The target is a DUF2288 domain-containing protein from a Cellvibrionales bacterium.

Target sequence: MNDNMLDNIYEQTSKIAWRELARFFAGGKVLLVDNSLNLVEVAAAVSSDSTKVVSQWVGANQLAAVSDEQALDWHQKDEHLWAVVTAPWVLVQLIKKQ

Starting minibinder: SNPFAYLRLFNEMMDALRKVPDLDQKHKNALLIMQIIGARYIDRMTPDQLERLEKLLDRYERRMKRGELDDDDIEDYVKEFAKLIQEVKNN

Predicted complex (target, then binder):
Amino acid sequence: MNDNMLDNIYEQTSKIAWRELARFFAGGKVLLVDNSLNLVEVAAAVSSDSTKVVSQWVGANQLAAVSDEQALDWHQKDEHLWAVVTAPWVLVQLIKKQ
Amino acid sequence: SNPFAYLRLFNEMMDALRKVPDLDQKHKNALLIMQIIGARYIDRMTPDQLERLEKLLDRYERRMKRGELDDDDIEDYVKEFAKLIQEVKNN
């Protein structure tokens, strides 16, 4: 993994309201990252076309498309998520509650 | 050509294909993996490559609407798309 790529991804990671992401969801550009994974690591792998690890995560249901039901629920609750952009994708992860 | 229009068409089609009834999970996974990896190459396609993408999507959309797609058809689609993406990588 290229260190410069990781630094750029850290700079792009932010907490954002789901409602701000609605247009990206409508375009099919949002991916949900399970809390068992490191969001920055996943963004780096998607950025670098790391097909092997992406396949492993999809197969384990750790990287998935956001469903219509989930999107509606998050919209109604005004949910906030960790988000990182790696064009053309926006990767999101639920904020862990204590 | 308008790459935003093609990316949207591609994403909508990939989402629809994953919902074809009775598909084996491995094919649903293959479609999502291809969508994740392949989407970045759509804005790099030449006009000829975009025409090939559009024809590929149209062919499978028509068959999907007729209920004619099965696991073997989805595997063929994944292979055809992967070949196109590999060609785009070599532009």

All structures here are computed models, and every binding outcome is a prediction drawn from them, not a measurement.

Does predicted binding rise after Q35K? The binder's Q35 lies in helix 2, with no contacts to assign because the starting design cannot be placed reliably on the target. Yes, it rises, and this variant becomes the incumbent, the best design so far. K35 hydrogen-bonds to the backbone of target G28 and rests against target W89. Lysine's reach probably helps, letting its amine find the backbone while its carbon chain lies along the ring.

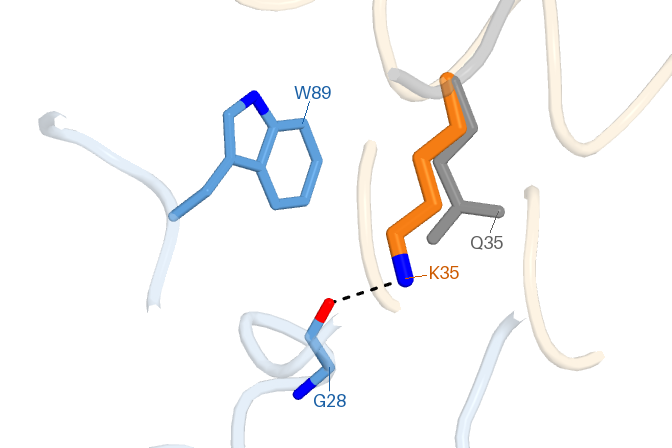
Q35K beside target G28 and W89, with the old side chain gray, the new one orange and target residues blue. Throughout, dashed lines are the polar contacts of just the one model drawn; only those that persist from model to model count as bonds in the text.

Can A39S give the target a stronger predicted partner than the incumbent? A39, in helix 2, touches target W89. No, a weaker one, so alanine stays. The model no longer settles on a binding position, perhaps because a hydroxyl suits this nonpolar contact less well than a methyl.

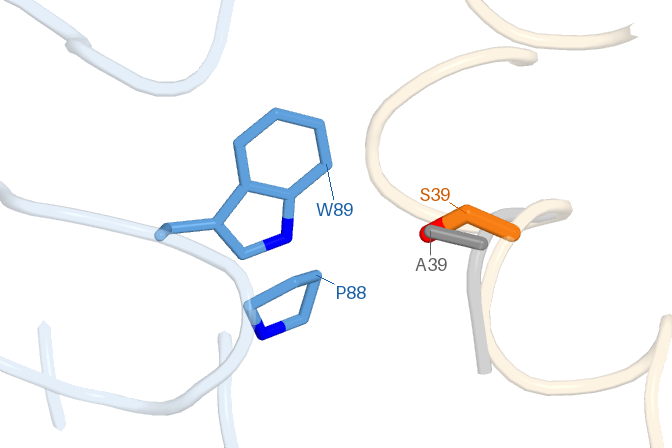
A39S beside target P88 and W89.

Does the L32T variant enhance predicted binding? L32, in helix 2, lies against target V58 and A64. No, it reduces binding and is dropped. The docking becomes uncertain. Threonine is shorter and more polar, and probably covers this hydrophobic patch poorly.

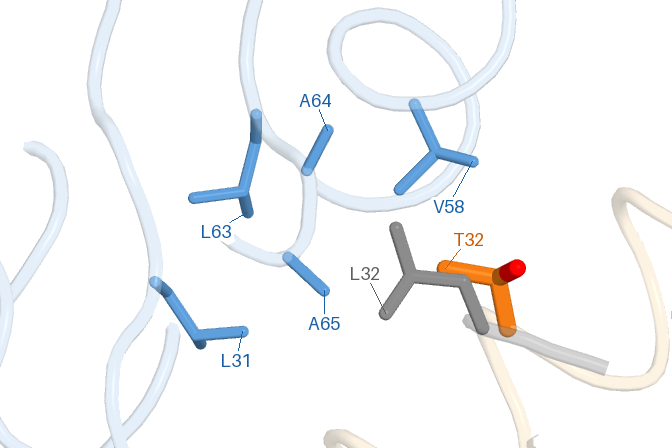
L32T among target L31, V58, L63, A64 and A65.

Does modelled binding rise after R8E/K19Y/R40Y? R8, in helix 1, has no lasting contact, and loop residue K19 forms a salt bridge with target D68. R40, in helix 2, hydrogen-bonds to the backbone of target V46 and A87 and touches S47. Yes, it rises, and all three substitutions enter the incumbent. E8 forms a salt bridge with target K29, Y19 only grazes D68, and Y40 lies against target S48 and D49. The new charge pair or the ring's broad surface may outweigh the lost bonds, but this step cannot separate their effects.

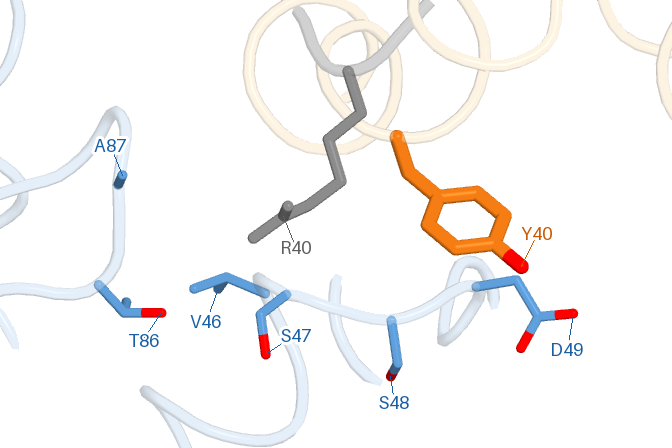
The R40Y site with target V46, S47, S48, D49 and A87.

Would E8Y/I33S/I36V be expected to make a stronger partner? E8 pairs with target K29. In helix 2, I33 touches target S55 and V58, while I36 nestles among target L31, V46, V54 and L63. No, a far weaker one, and the incumbent stands. No dependable complex emerges. Losing a salt bridge while shrinking two hydrophobic side chains is a plausible cause, though no single substitution can be blamed.

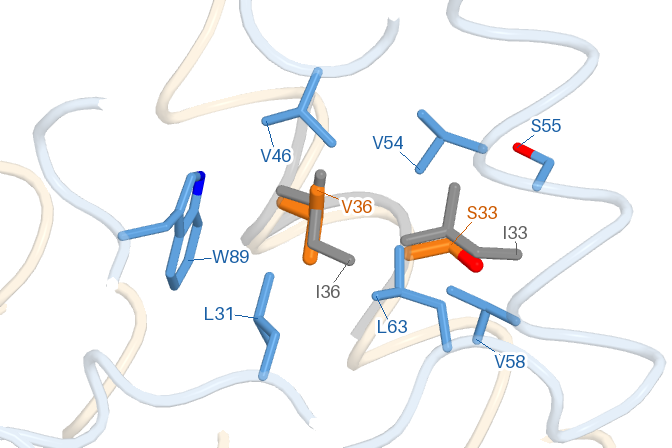
I33S and I36V near target L31, V46, V54, S55, V58 and L63.

Does R18F/L32I/I36M enhance computed binding? R18, in helix 1, brushes target A65, L32 meets target V58 and A64, and I36 occupies the hydrophobic patch around target V54. No, it reduces binding sharply, and the set is discarded. The binder's placement is unresolved. Positions 32 and 36 both stay hydrophobic, so shape may matter there, although R18F could also be responsible.

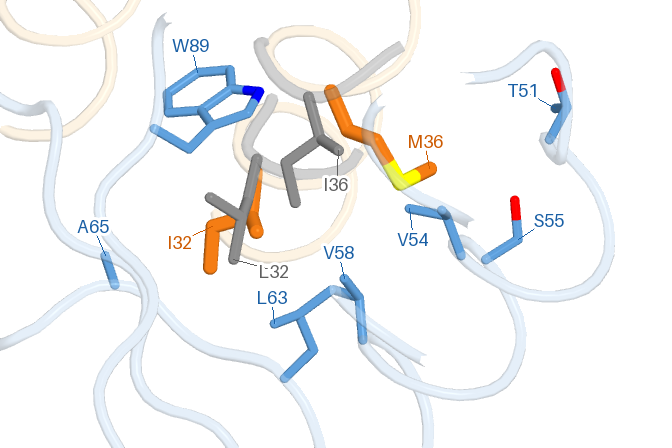
L32I and I36M laid onto the earlier pose, near target V54, V58, L63 and W89.

Does predicted binding rise after A39S on the present incumbent? Here A39 rests against target P88. No, it falls, and alanine is retained. S39 touches and hydrogen-bonds to target W89. Binder R18 and K89 gain salt bridges to target D68 and D49, and Y40 shifts from target D49 toward S47. Meanwhile E8 loses target K29 and I36 loses target V46. The new polar bonds apparently fail to repay the disturbed fit.

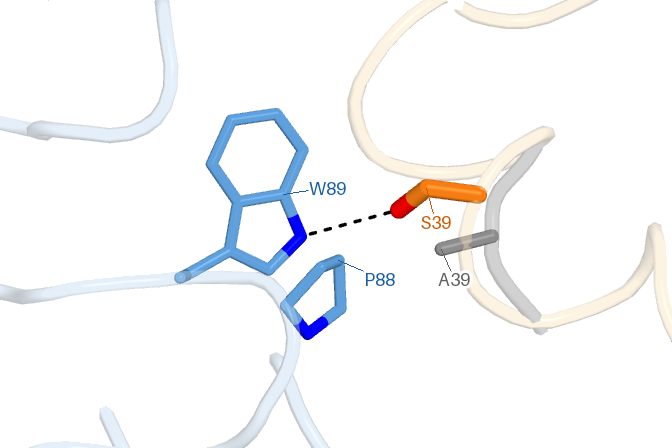
A39S next to target P88 and W89.

Does L32M offer the target a stronger partner in the model? L32 sits against target V58 and A64. No, a much weaker one, so leucine remains. The variant finds no convincing position. With threonine also faring poorly, this site seems to need leucine's particular branched shape, and hydrophobicity alone is not enough.

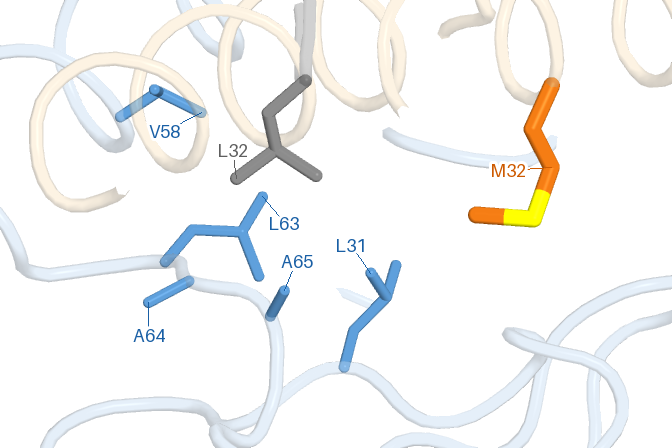
L32M laid onto the earlier pose, near target L31, V58, L63 and A64.

Is the Y40F variant predicted to enhance binding? Y40 lies along target S48 and D49. No, binding is essentially unaltered, and the incumbent keeps tyrosine. F40 holds those contacts and adds target S47. Binder P3 and F4 reach target P88, and F4 also meets target K29, which loses its salt bridge to E8. The ring appears to matter more than the hydroxyl.

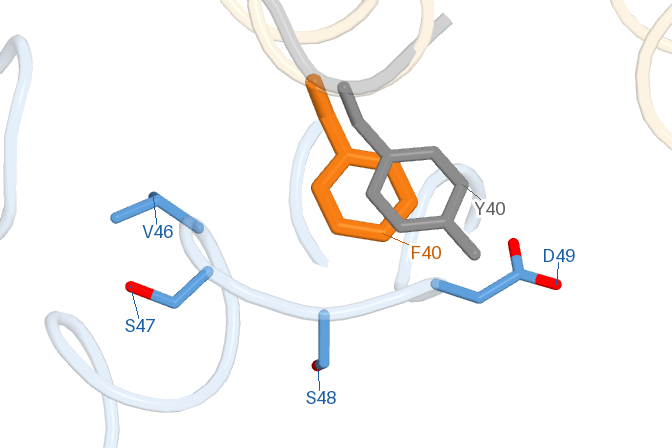
Y40F beside target V46, S47, S48 and D49.

Does computed binding rise after K28Q? The binder's K28, in helix 2, makes no steady contact with the target. Yes, it rises greatly, giving a new incumbent. Q28 makes no steady contact either, but the interface shifts. In helix 1, L9 now meets target T51, and E12 hydrogen-bonds to T51 and the backbone of target K52. Binder L7, E8 and K35 give up their links to target P88, K29 and G28, respectively. Removing a positive charge may favor this arrangement indirectly, but no contact at position 28 explains it.

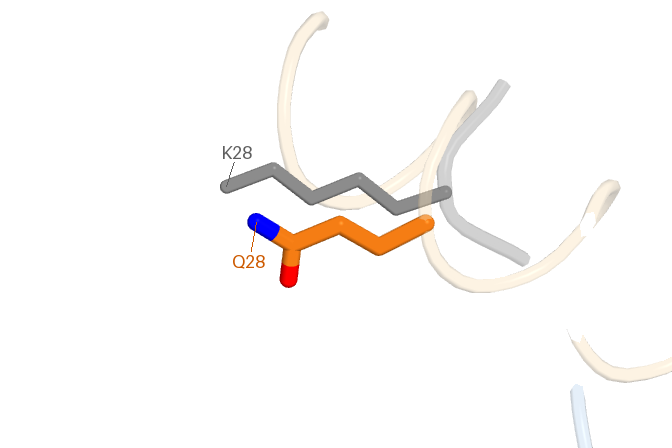
K28Q, with no target residue near enough to draw.

Can I33T supply a stronger predicted partner? I33 touches target S55 and V58. No, a far weaker one, and it is set aside. T33 keeps S55 but loses V58. L9 and E12 let go of target T51 and K52, while E8 and K35 resume their earlier bonds. Isoleucine's larger nonpolar surface probably helps hold the newer arrangement.

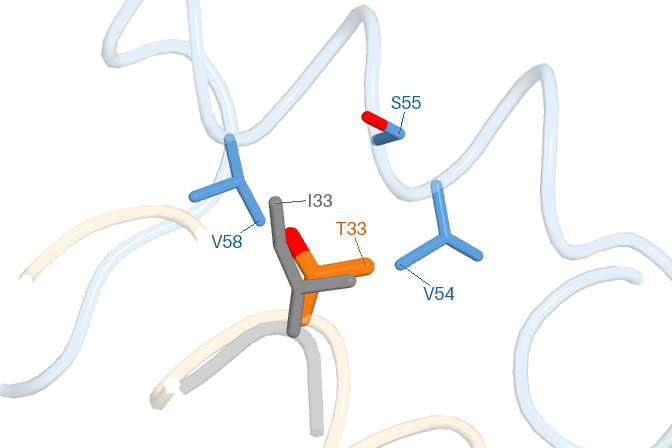
I33T beside target V54, S55 and V58.

Does L9S enhance modelled binding? L9, in helix 1, leans on target T51. No, it reduces binding greatly, so leucine stays. S9 has no lasting contact, E12 loses target T51 and K52, and the older contacts of L7, E8 and K35 return. Leucine likely steadies helix 1 where E12 can form its hydrogen bonds.

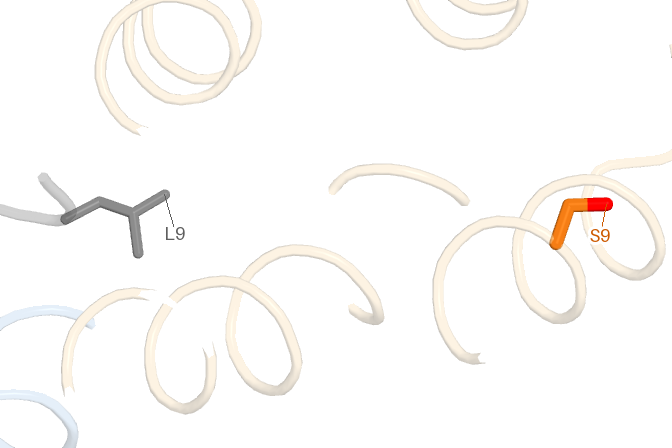
L9S, with the old binder laid onto the new pose and no target residue near enough to draw.

Is binding expected to rise after I33W? I33 fits against target S55 and V58. No, it falls steeply, and the incumbent holds. The complex cannot be modelled with confidence. Tryptophan is probably too bulky against the target helix, and together with the threonine result this suggests a need for a medium-sized hydrophobic residue.

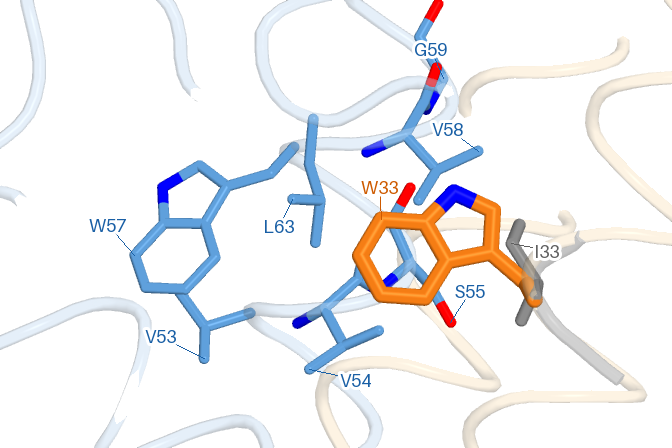
I33W laid onto the earlier pose, near target V54, S55, W57, V58 and G59.

Would N29Y give the target a stronger partner in the prediction? The binder's N29, in helix 2, touches target V58 and hydrogen-bonds to its backbone. No, a far weaker one, so asparagine is kept. The binding position becomes uncertain. A large ring is unlikely to reproduce the short amide's bond and may crowd the site.

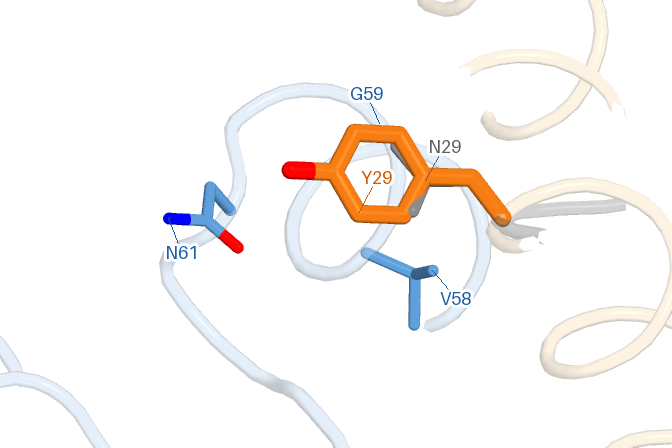
N29Y laid onto the earlier pose, near target V58, G59 and N61.

Does K89N enhance predicted binding? The binder's K89, in helix 4, only skims target D49. No, it reduces binding sharply and is not adopted. The model yields no reliable placement. Lost attraction to the aspartate may contribute, but so faint a contact does not explain so large a drop.

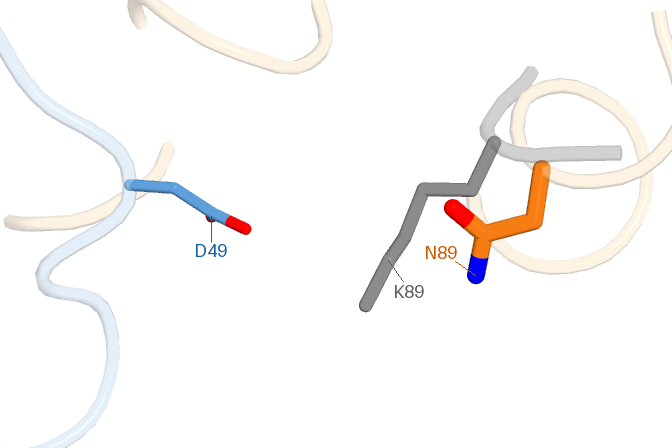
K89N laid onto the earlier pose, near target D49.

Does modelled binding rise after L9V/I33A/K35F? L9 meets target T51, I33 meets target S55 and V58, and K35 now just brushes target W89. No, it falls a long way, and none of these is kept. The docking is unresolved. Trimming positions 9 and 33 echoes earlier losses there, but the share of each substitution, including K35F, is unknown.

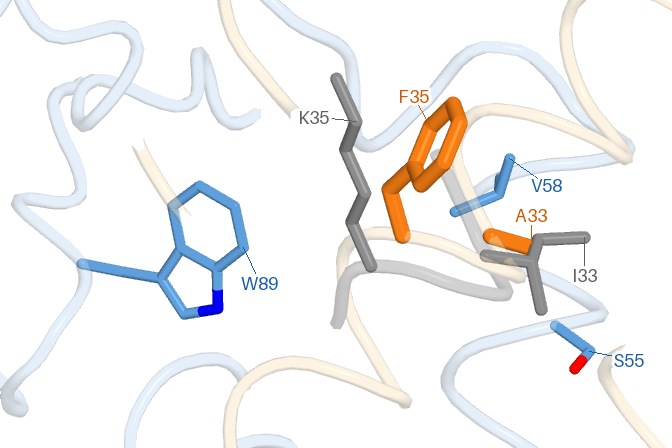
I33A and K35F near target S55, V58 and W89.

Does V20A/N29D/A39E make a stronger computed partner? Loop residue V20 touches target G59, N29 bonds to the backbone of target V58, and A39 lies against target P88 and W89. No, a much weaker one, leaving the incumbent in place. No trustworthy complex appears. Alanine offers less surface, aspartate lacks asparagine's hydrogen-bond donor, and glutamate brings charge to a nonpolar contact, so any of them could contribute.

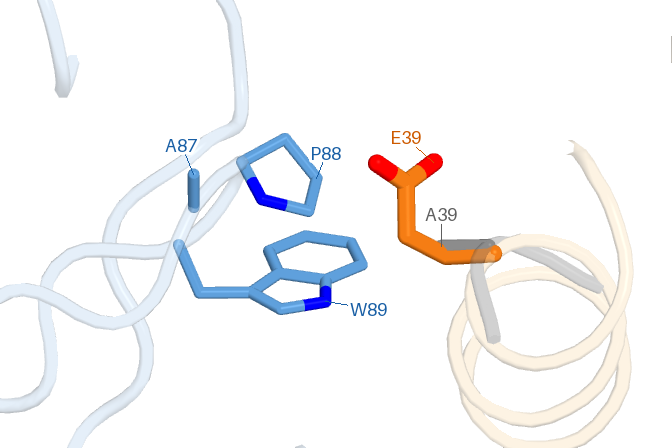
A39E laid onto the earlier pose, near target A87, P88 and W89.

Does the A39I variant enhance binding in the model? A39 touches target P88 and W89. No, binding is about the same, and alanine stays. I39 retains both contacts, while I36 loses target L63. The site seems to accept extra nonpolar bulk without rewarding it.

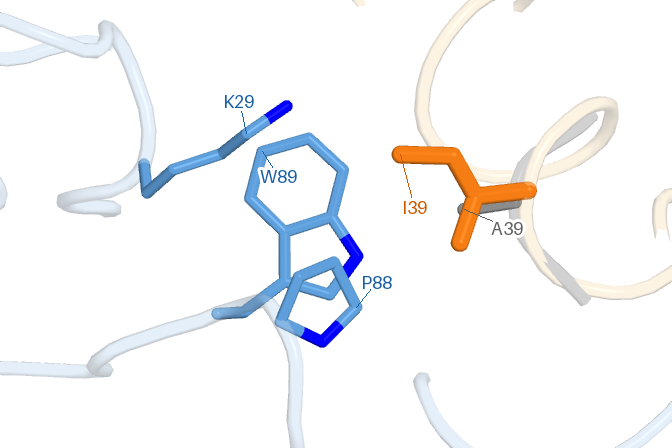
A39I beside target K29, P88 and W89.

Does predicted binding rise after E12R? E12 hydrogen-bonds to target T51 and the backbone of K52, and also lies against K52. No, it falls markedly, so glutamate remains. R12 finds no stable contact, V20 leaves target G59, and N29 loses its bond to target V58, although K35 settles against target W89. Arginine probably cannot replace glutamate as a hydrogen-bond acceptor, and its charge may be unwelcome beside K52.

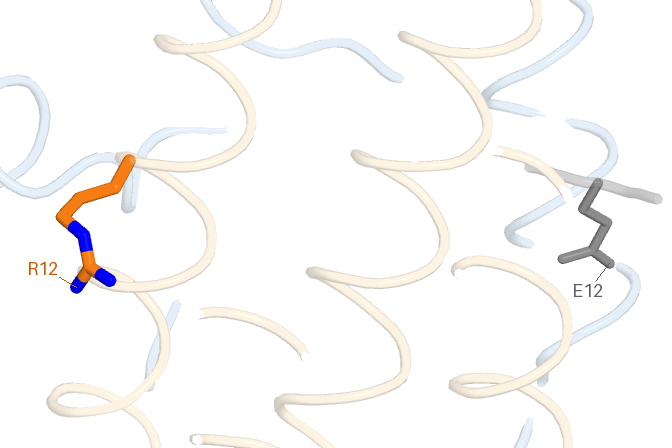
E12R, with the old binder laid onto the new pose and no target residue near enough to draw.

The best design overall carries R8E/K19Y/K28Q/Q35K/R40Y. It is predicted to bind far better than the start, with a confidently modelled interface.

Final sequence: SNPFAYLELFNEMMDALRYVPDLDQKHQNALLIMKIIGAYYIDRMTPDQLERLEKLLDRYERRMKRGELDDDDIEDYVKEFAKLIQEVKNN

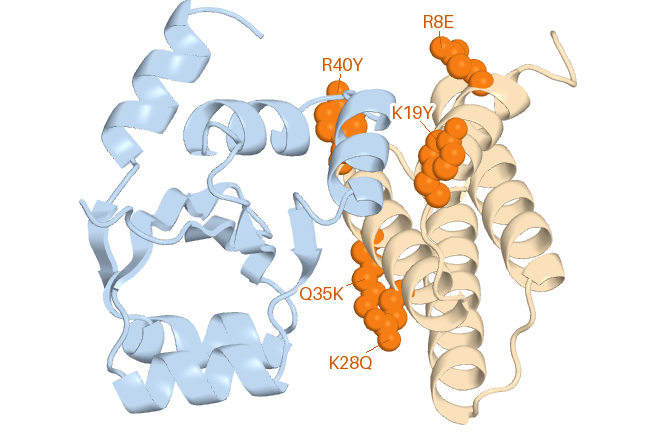
The final complex, with the target pale blue, the binder pale orange and side chains that differ from the start as orange spheres.

For this target, the predictions favor a closely fitted hydrophobic face on binder helix 2. Leucine at 32 covers target V58 and A64, and isoleucine at 33 meets S55 and V58. Isoleucine at 36 sits among target L31, V46, V54, L63 and W89, though it was changed only in combinations. Position 39 suits a nonpolar residue, alanine or isoleucine, against target P88 and W89, and position 40 accepts tyrosine or phenylalanine along target S47 to D49.

Around this face, the models favor asparagine at 29 for the backbone of target V58, and leucine at 9 with glutamate at 12 for target T51 and K52. Binder A16, V20 and I37 also touch target S55, G59 and T51, respectively, and Y41 hydrogen-bonds to target D49. Glutamine at 28 and lysine at 35 and 89 are favored despite little direct contact in the final model. The predictions argue against threonine or methionine at 32, threonine or tryptophan at 33, serine at 9 or 39, tyrosine at 29, arginine at 12 and asparagine at 89.